Side-chain edits in a nanobody directed at clostridial CheW

An arginine on a loop of the target, the chemotaxis protein CheW from Clostridia, stood out in the modelled binding site because it faced both an aspartate and another arginine on the starting nanobody. Much of the remaining site consisted of β-strands and a helical segment, where nonpolar and charged side chains were interspersed. All structures and binding outcomes described here came from computation rather than experiment.

Target sequence: MLNQIVIFKLNDEEFCVDIMDVLEIIRMQTITKVPDVPSFVEGIINLRGTVIPIIDLKKRLKLKLTNYDDDTRIIIIKINEKSVGFIVDSVTEVLHVENGSIKEAPDIIAGIGKEYIESVVSYDDRLIINLDLEKILTENEKKEIEEM

Starting nanobody sequence: EVQLVESGGRLVRTGGSLRLSCAASGYTYRAFSTGWFRQAPGKEREVVAAIRGFDGSTWYADSVKGRFTISRDNAKNTVYLQMNSLKPEDTAVYYCARGLIISDDGEVDEPLVYWGQGTQVTVSS

Predicted structure:
Amino acid sequence: MLNQIVIFKLNDEEFCVDIMDVLEIIRMQTITKVPDVPSFVEGIINLRGTVIPIIDLKKRLKLKLTNYDDDTRIIIIKINEKSVGFIVDSVTEVLHVENGSIKEAPDIIAGIGKEYIESVVSYDDRLIINLDLEKILTENEKKEIEEM
Amino acid sequence: EVQLVESGGRLVRTGGSLRLSCAASGYTYRAFSTGWFRQAPGKEREVVAAIRGFDGSTWYADSVKGRFTISRDNAKNTVYLQMNSLKPEDTAVYYCARGLIISDDGEVDEPLVYWGQGTQVTVSS
Repeated sequence: MLNQIVIFKLNDEEFCVDIMDVLEIIRMQTITKVPDVPSFVEGIINLRGTVIPIIDLKKRLKLKLTNYDDDTRIIIIKINEKSVGFIVDSVTEVLHVENGSIKEAPDIIAGIGKEYIESVVSYDDRLIINLDLEKILTENEKKEIEEM
Repeated sequence: EVQLVESGGRLVRTGGSLRLSCAASGYTYRAFSTGWFRQAPGKEREVVAAIRGFDGSTWYADSVKGRFTISRDNAKNTVYLQMNSLKPEDTAVYYCARGLIISDDGEVDEPLVYWGQGTQVTVSS
């Protein structure tokens, strides 16, 4: 059950993930581009001895791209047995979510198809899009990540 | 709502030992890092030690390496700072902070970080 959420931004829209799915959130680091990474992978970082593939979430969702800045963050989650990082514009808040505020997602919201969206959280006058980050990658792409 | 309470600060003699506790109430996520910070009179707050939620790795400022040990007890939702071989220079108000981003150089991202009220440690000669 969704209980606490981490709120992040992509452009002007608010998104969230279940805090229980988040392993770590870090500031932007230099991303190393290496040969032979899958095309959807922006590059890798070395986080305390662990190589973590990095995906630009706006590129993946086909949203308008902007330059990185000092607010840019990487959200690290576990997908299968691998840690994967997603670049977001900022991470702004942790909220407690009441069950009555969780709503079914429409077919398209913020230009993003329903297949990536777990639900929508209504909080005060804010509409926060709950992404399912495991669904951001196809099963084949998850296997490519595992083989890296 | 997450609230942090530090305890254990007191007056000790040079060379003494002291253990500080940071107890959290409310739900805390296992990925939350915990940092101990200190602020001496007239100085800026500095990070002393941290333990990362993701992998349990620890970090220590050079001034305390080998003397201080950070540890956690997840069952009690508590993080400890064991301070040995205390020096007068360790005199400060000690704060714990818990959050998603606590960097090695002591940078924190408000509002993603929760702070305690502080506990006074005084080391006499």

Residues were numbered sequentially along each chain, without an antibody numbering scheme. In the starting model, the binder's CDR1 loop lay against target I19, M20 and L23, CDR2 met L23, E24 and the loop arginine R48, and CDR3 reached I25, R27, R73 and V91 to E93. Each round began from the best design so far, called the parent sequence.

Round 1. I101→V with D109→Y, both in CDR3, gave a predicted regression from the parent sequence. Binder I101 had rested against target I25, and binder D109 had formed salt bridges with target R27 and R73. The variant could not be placed reliably on CheW. A shorter nonpolar side chain and the loss of a carboxylate beside arginines were both plausible costs, but their effects could not be separated. Neither edit was kept.

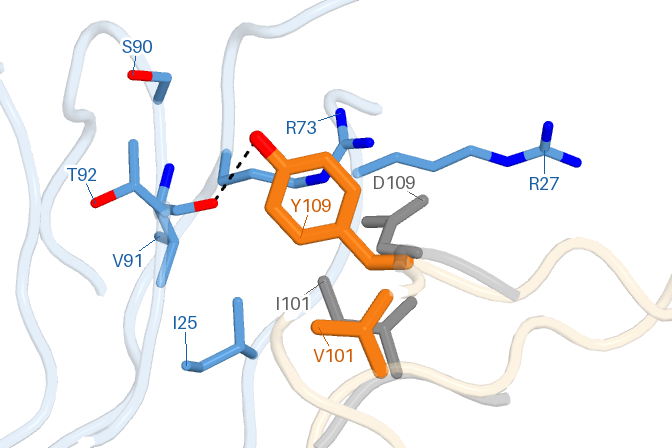
Close-up of I101→V and D109→Y, with old side chains in gray, new ones in orange and target residues, including I25, R27 and R73, in blue. Dashes in these pictures mark polar contacts in a single prediction; the text goes by what most predictions agree on, which may be fewer bonds.

Round 2. The R52→Q variant, edited in CDR2, was predicted to bind less tightly than the parent sequence. Binder R52 had lain against target R48 despite their shared positive charge, and glutamine left the binding mode uncertain. Any relief from repulsion apparently failed to make up for the packing offered by the longer side chain, so arginine stayed.

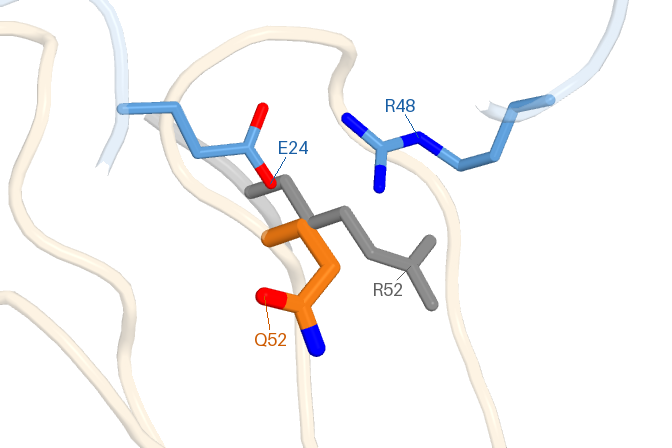
R52→Q beside target E24 and R48.

Round 3. Between the parent sequence and the variant carrying G53→A and D55→W in CDR2, the better predicted binder was the variant. Binder G53 had made no persistent contact, whereas A53 touched target E24. Binder position 55 exchanged a salt bridge with target R48 for tryptophan packing against target L23. Elsewhere, binder R30 gained packing with target M20, and binder A31 with target I19 and V22, while binder Y29 and L112 lost their contacts with target I19 and V91, respectively. Added nonpolar contact may have outweighed the lost ion pair, although neither edit could be credited alone. Both were carried forward.

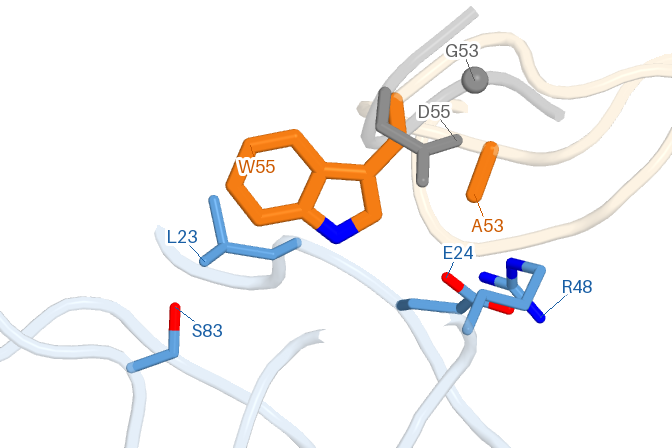
G53→A and D55→W with target L23, E24, R48 and S83.

Round 4. F32→Y in CDR1 with I101→V in CDR3 produced a large computed regression from the parent sequence. Binder F32 had contacted target I25 and V94, and binder I101 had contacted target I25 and I26. No dependable complex emerged for the variant, which was dropped. This nonpolar patch may have been a poor place to add a hydroxyl or remove a carbon. I101→V also appeared in round 1, but neither round isolated it.

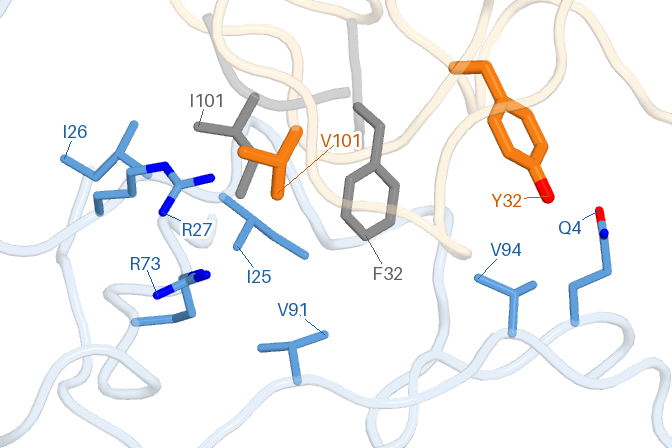
F32→Y and I101→V among target residues including I25, I26 and V94.

Round 5. The variant with A31→K in CDR1 and I101→W in CDR3 was predicted to bind far less tightly than the parent sequence. Binder A31 had nestled among target I19, V22 and I25, its backbone hydrogen-bonded to that of I25, while binder I101 lay against target I25 and I26. The variant had no well-defined position on the target and was discarded. Either larger side chain could have crowded this region, and lysine would also have brought charge into nonpolar surroundings.

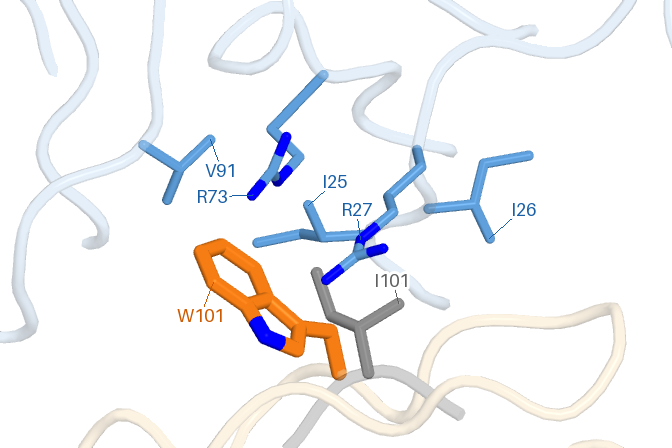
I101→W with target I25, I26, R27, R73 and V91.

Round 6. Of the parent sequence and its Y29→M variant, the parent was by far the better predicted binder and was retained. Binder Y29, in CDR1, had no lasting target contact in the parent, yet methionine left the complex unresolved. The contacts did not explain this result, though the tyrosine may have helped to shape its loop.

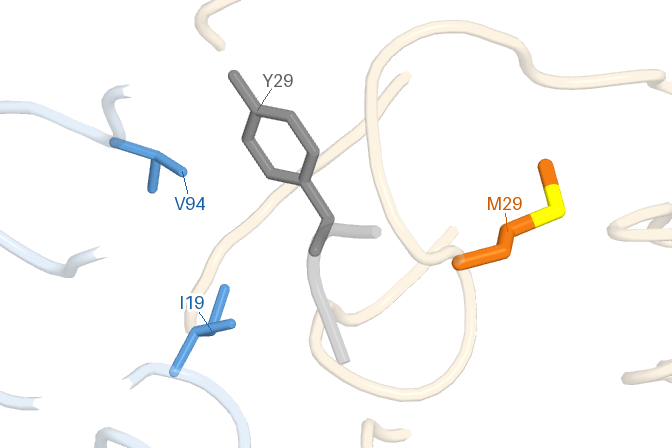
Y29→M, overlaid on the earlier design's pose, near target I19 and V94.

Round 7. Y29→F brought a large predicted regression from the parent sequence. Again there was no regular target contact to lose, and again the variant could not be positioned reliably. Phenylalanine preserved the ring and removed only the hydroxyl. Taken with round 6, this suggested that the binder needed the whole tyrosine, perhaps for interactions within its own fold. Y29 stayed.

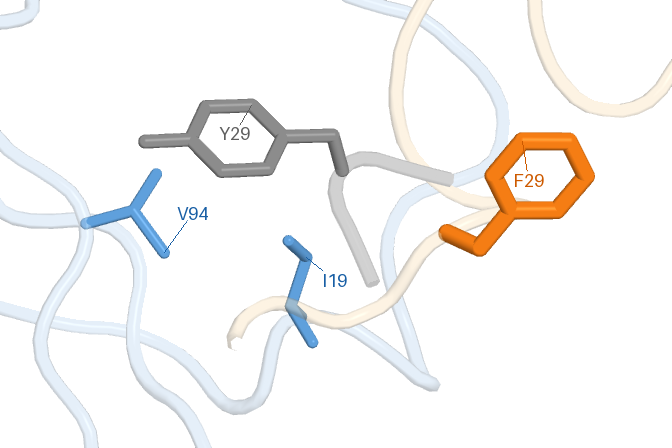
Y29→F, overlaid on the earlier design's pose, near target I19 and V94.

Round 8. The A31→F variant was expected to bind far less tightly than the parent sequence. The close fit of binder A31 against target I19, V22 and I25 gave way to an uncertain arrangement, and the edit was rejected. Unlike round 5, this round isolated position 31 and added no charge. Bulk alone therefore seemed sufficient to do harm, probably by holding the backbones too far apart to hydrogen-bond.

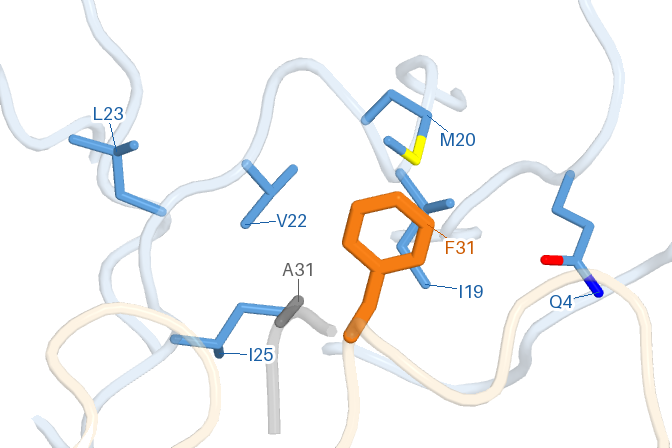
A31→F, superimposed on the earlier design's pose, with target residues including I19, V22 and I25.

Round 9. Between the parent sequence and the R30→A variant, the prediction strongly favored the parent, which was kept. Binder R30, in CDR1, had leaned on target M20 and hydrogen-bonded to the target backbone at I19, M20 and V22. Alanine yielded no trustworthy model of the complex. A methyl group could neither reach as far nor donate hydrogen bonds, which probably accounted for the loss.

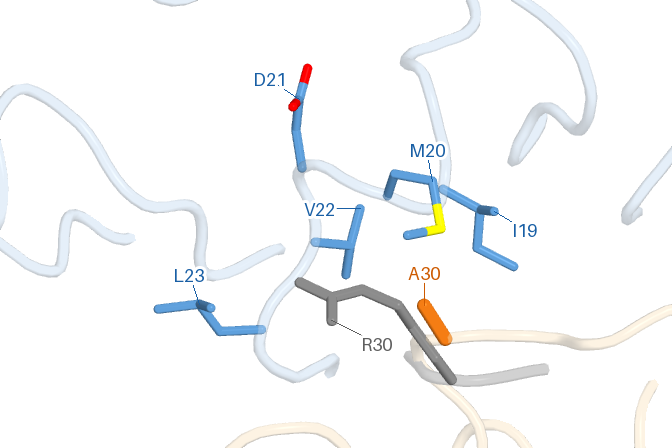
R30→A beside target I19, M20, D21, V22 and L23.

Round 10. R52→Y gave a predicted improvement on the parent sequence. Binder Y52 preserved the packing against target R48 while removing the neighboring positive charge. Glutamine had also removed that charge in round 2 and fared worse, so neutrality alone was not enough. The broad aromatic ring probably supplied a surface for the target arginine that a small amide could not. The edit was carried forward.

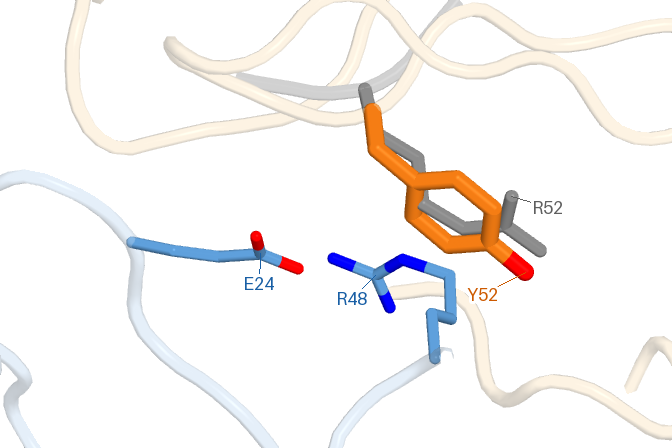
R52→Y beside target E24 and R48.

Round 11. The variant combining R30→L and Y52→Q was predicted to bind far less tightly than the parent sequence. Binder R30 had touched target M20 and hydrogen-bonded to the target backbone at M20 and V22, while binder Y52 lay against target R48. The variant found no convincing placement and was set aside. Leucine could not donate side-chain hydrogen bonds and glutamine lacked the ring, so either edit could have contributed.

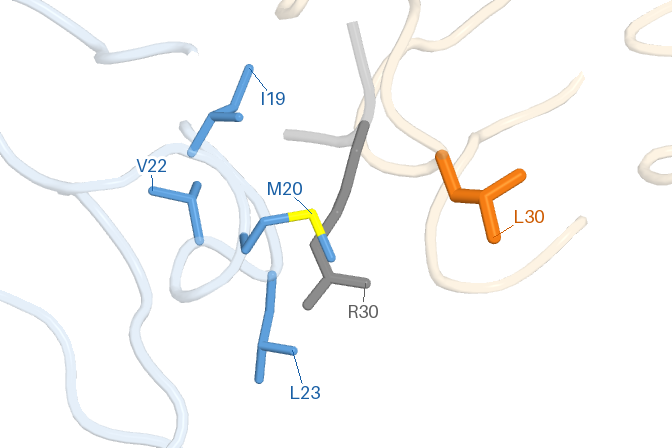
R30→L with target I19, M20, V22 and L23.

Round 12. Of the parent sequence and the Y52→H variant, the parent was much the better modelled binder. Binder Y52 had rested on target R48, whereas histidine left the binding mode undetermined. Its smaller, more polar ring may have covered the arginine poorly. This reading fitted the whole series, since the larger tyrosine and arginine were accommodated but glutamine and histidine were not. Y52 was retained.

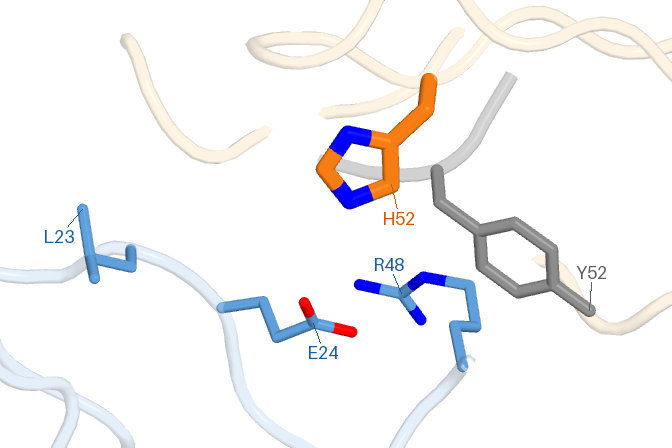
Y52→H with target L23, E24 and R48.

Round 13. P111→R in CDR3 yielded a computed improvement on the parent sequence. Binder P111 had no consistent target contact in the parent, whereas R111 formed a salt bridge with target D71. The new arginine also sat near the like-charged target R73. Meanwhile, binder D109 lost its salt bridge to target R27, and binder L112 its contact with target E93. The new ion pair, perhaps helped by a freer backbone, apparently outweighed these costs. The edit was carried forward.

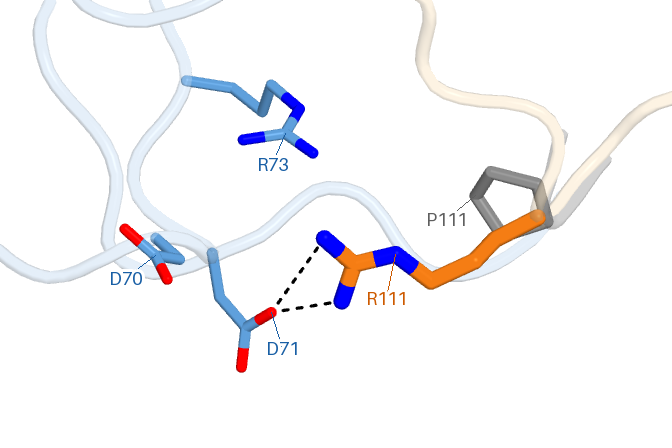
P111→R beside target D70, D71 and R73.

Round 14. The D104→Y variant, edited in CDR3, was expected to bind far less tightly than the parent sequence. Binder D104 had lain against target R48 and formed a salt bridge with it. With tyrosine, no reliable complex was obtained, and the edit was dropped. Although tyrosine suited the same target arginine from binder position 52, position 104 seemed to need the negative charge or compact size of aspartate.

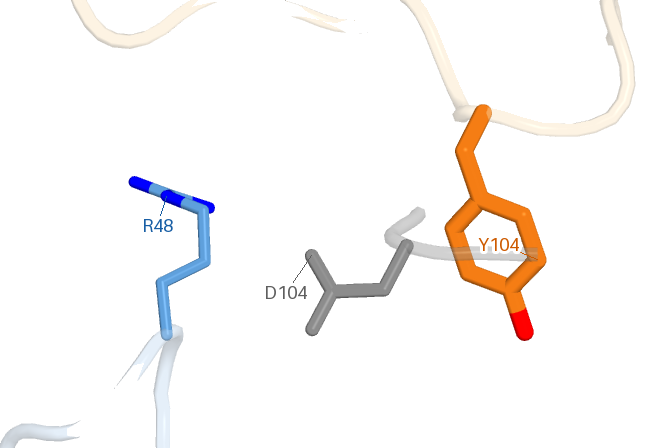
D104→Y, overlaid on the earlier design's pose, beside target R48.

Round 15. Between the parent sequence and the A31→P variant, the parent was the better predicted binder by a wide margin and was kept. Binder P31 maintained none of alanine's contacts with target I19, V22 and I25. Proline lacks a backbone NH and restricts loop geometry, either of which could have prevented the backbone pairing with target I25. The disturbance also spread, as binder R30 lost its hydrogen bond to target M20 and binder D104 parted from target R48, although binder S57 gained a hydrogen bond to that arginine.

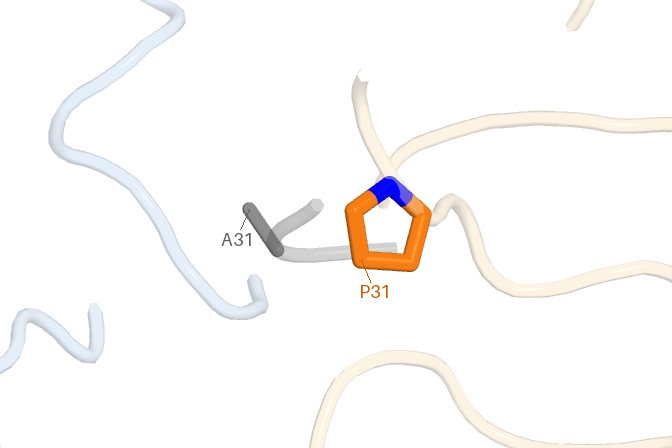
Close-up of A31→P, with the earlier binder laid onto the variant's pose.

Round 16. R30→I in CDR1 with L112→Y in CDR3 caused a large predicted regression from the parent sequence. Binder R30 had contacted target I19 and M20 and hydrogen-bonded to the target backbone at M20 and V22, while binder L112 sat against target V91 and T92. The variant's placement was uncertain, and neither edit was kept. Loss of the arginine could have sufficed, as in round 9, so the effect of L112→Y remained unknown.

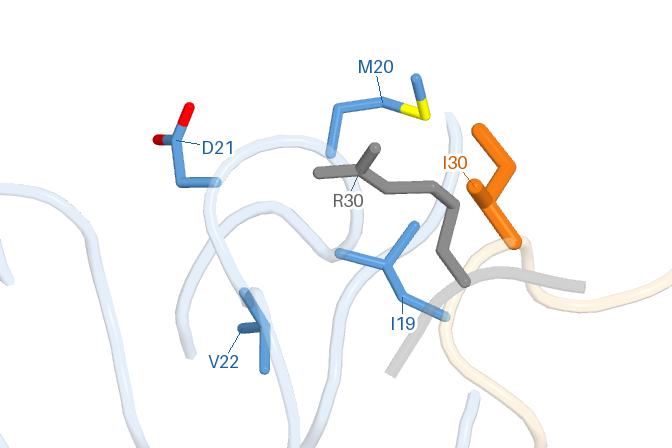
R30→I, overlaid on the earlier design's pose, with target I19, M20, D21 and V22.

The best design overall was the one obtained in round 13, carrying R52→Y, G53→A, D55→W and P111→R. It was predicted to bind far better than the starting nanobody, and its interface was modelled with confidence.

Final nanobody sequence: EVQLVESGGRLVRTGGSLRLSCAASGYTYRAFSTGWFRQAPGKEREVVAAIYAFWGSTWYADSVKGRFTISRDNAKNTVYLQMNSLKPEDTAVYYCARGLIISDDGEVDERLVYWGQGTQVTVSS

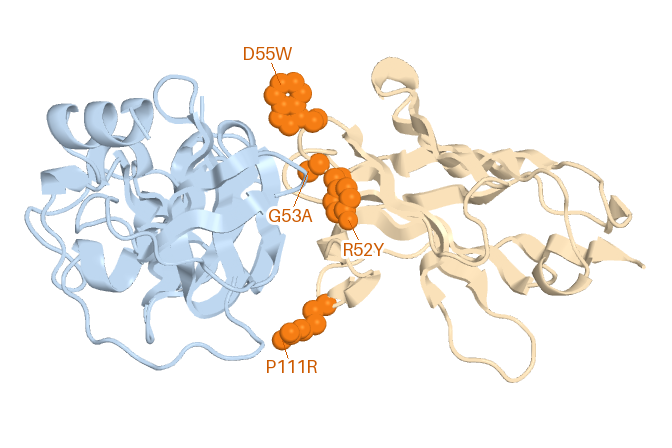
The whole final complex, with CheW in pale blue, the nanobody in pale orange and side chains that differ from the start as orange spheres.

Taken together, the predictions favored a closely fitted CDR1. Binder position 30 called for arginine, which hydrogen-bonded to the target backbone at M20 and V22. Position 31 called for a small residue, alanine, able to sit among target I19, V22 and I25 and pair with the backbone of I25. Nonpolar replacements at 30 and bulk or proline at 31 were disfavored, as was replacing binder Y29 despite its lack of a lasting target contact. The nonpolar binder residues F32 and I101 covered target I25, and binder L112 covered target V91 and T92, although these positions were edited only in combinations.

Around the target's charged residues, the predictions favored both packing and opposite charge. Target R48 was best met by tyrosine at binder position 52 and aspartate at 104, while glutamine or histidine at 52 and tyrosine at 104 were choices to avoid. Binder A53 and F54 lay against target E24, with F54 also reaching target L23. Binder A53 and W55 were supported only as a pair, and W55 was not among the final contacts. In CDR3, the favored arrangement kept an aspartate at binder position 109 opposite target R73 and placed an arginine at binder position 111 opposite target D71.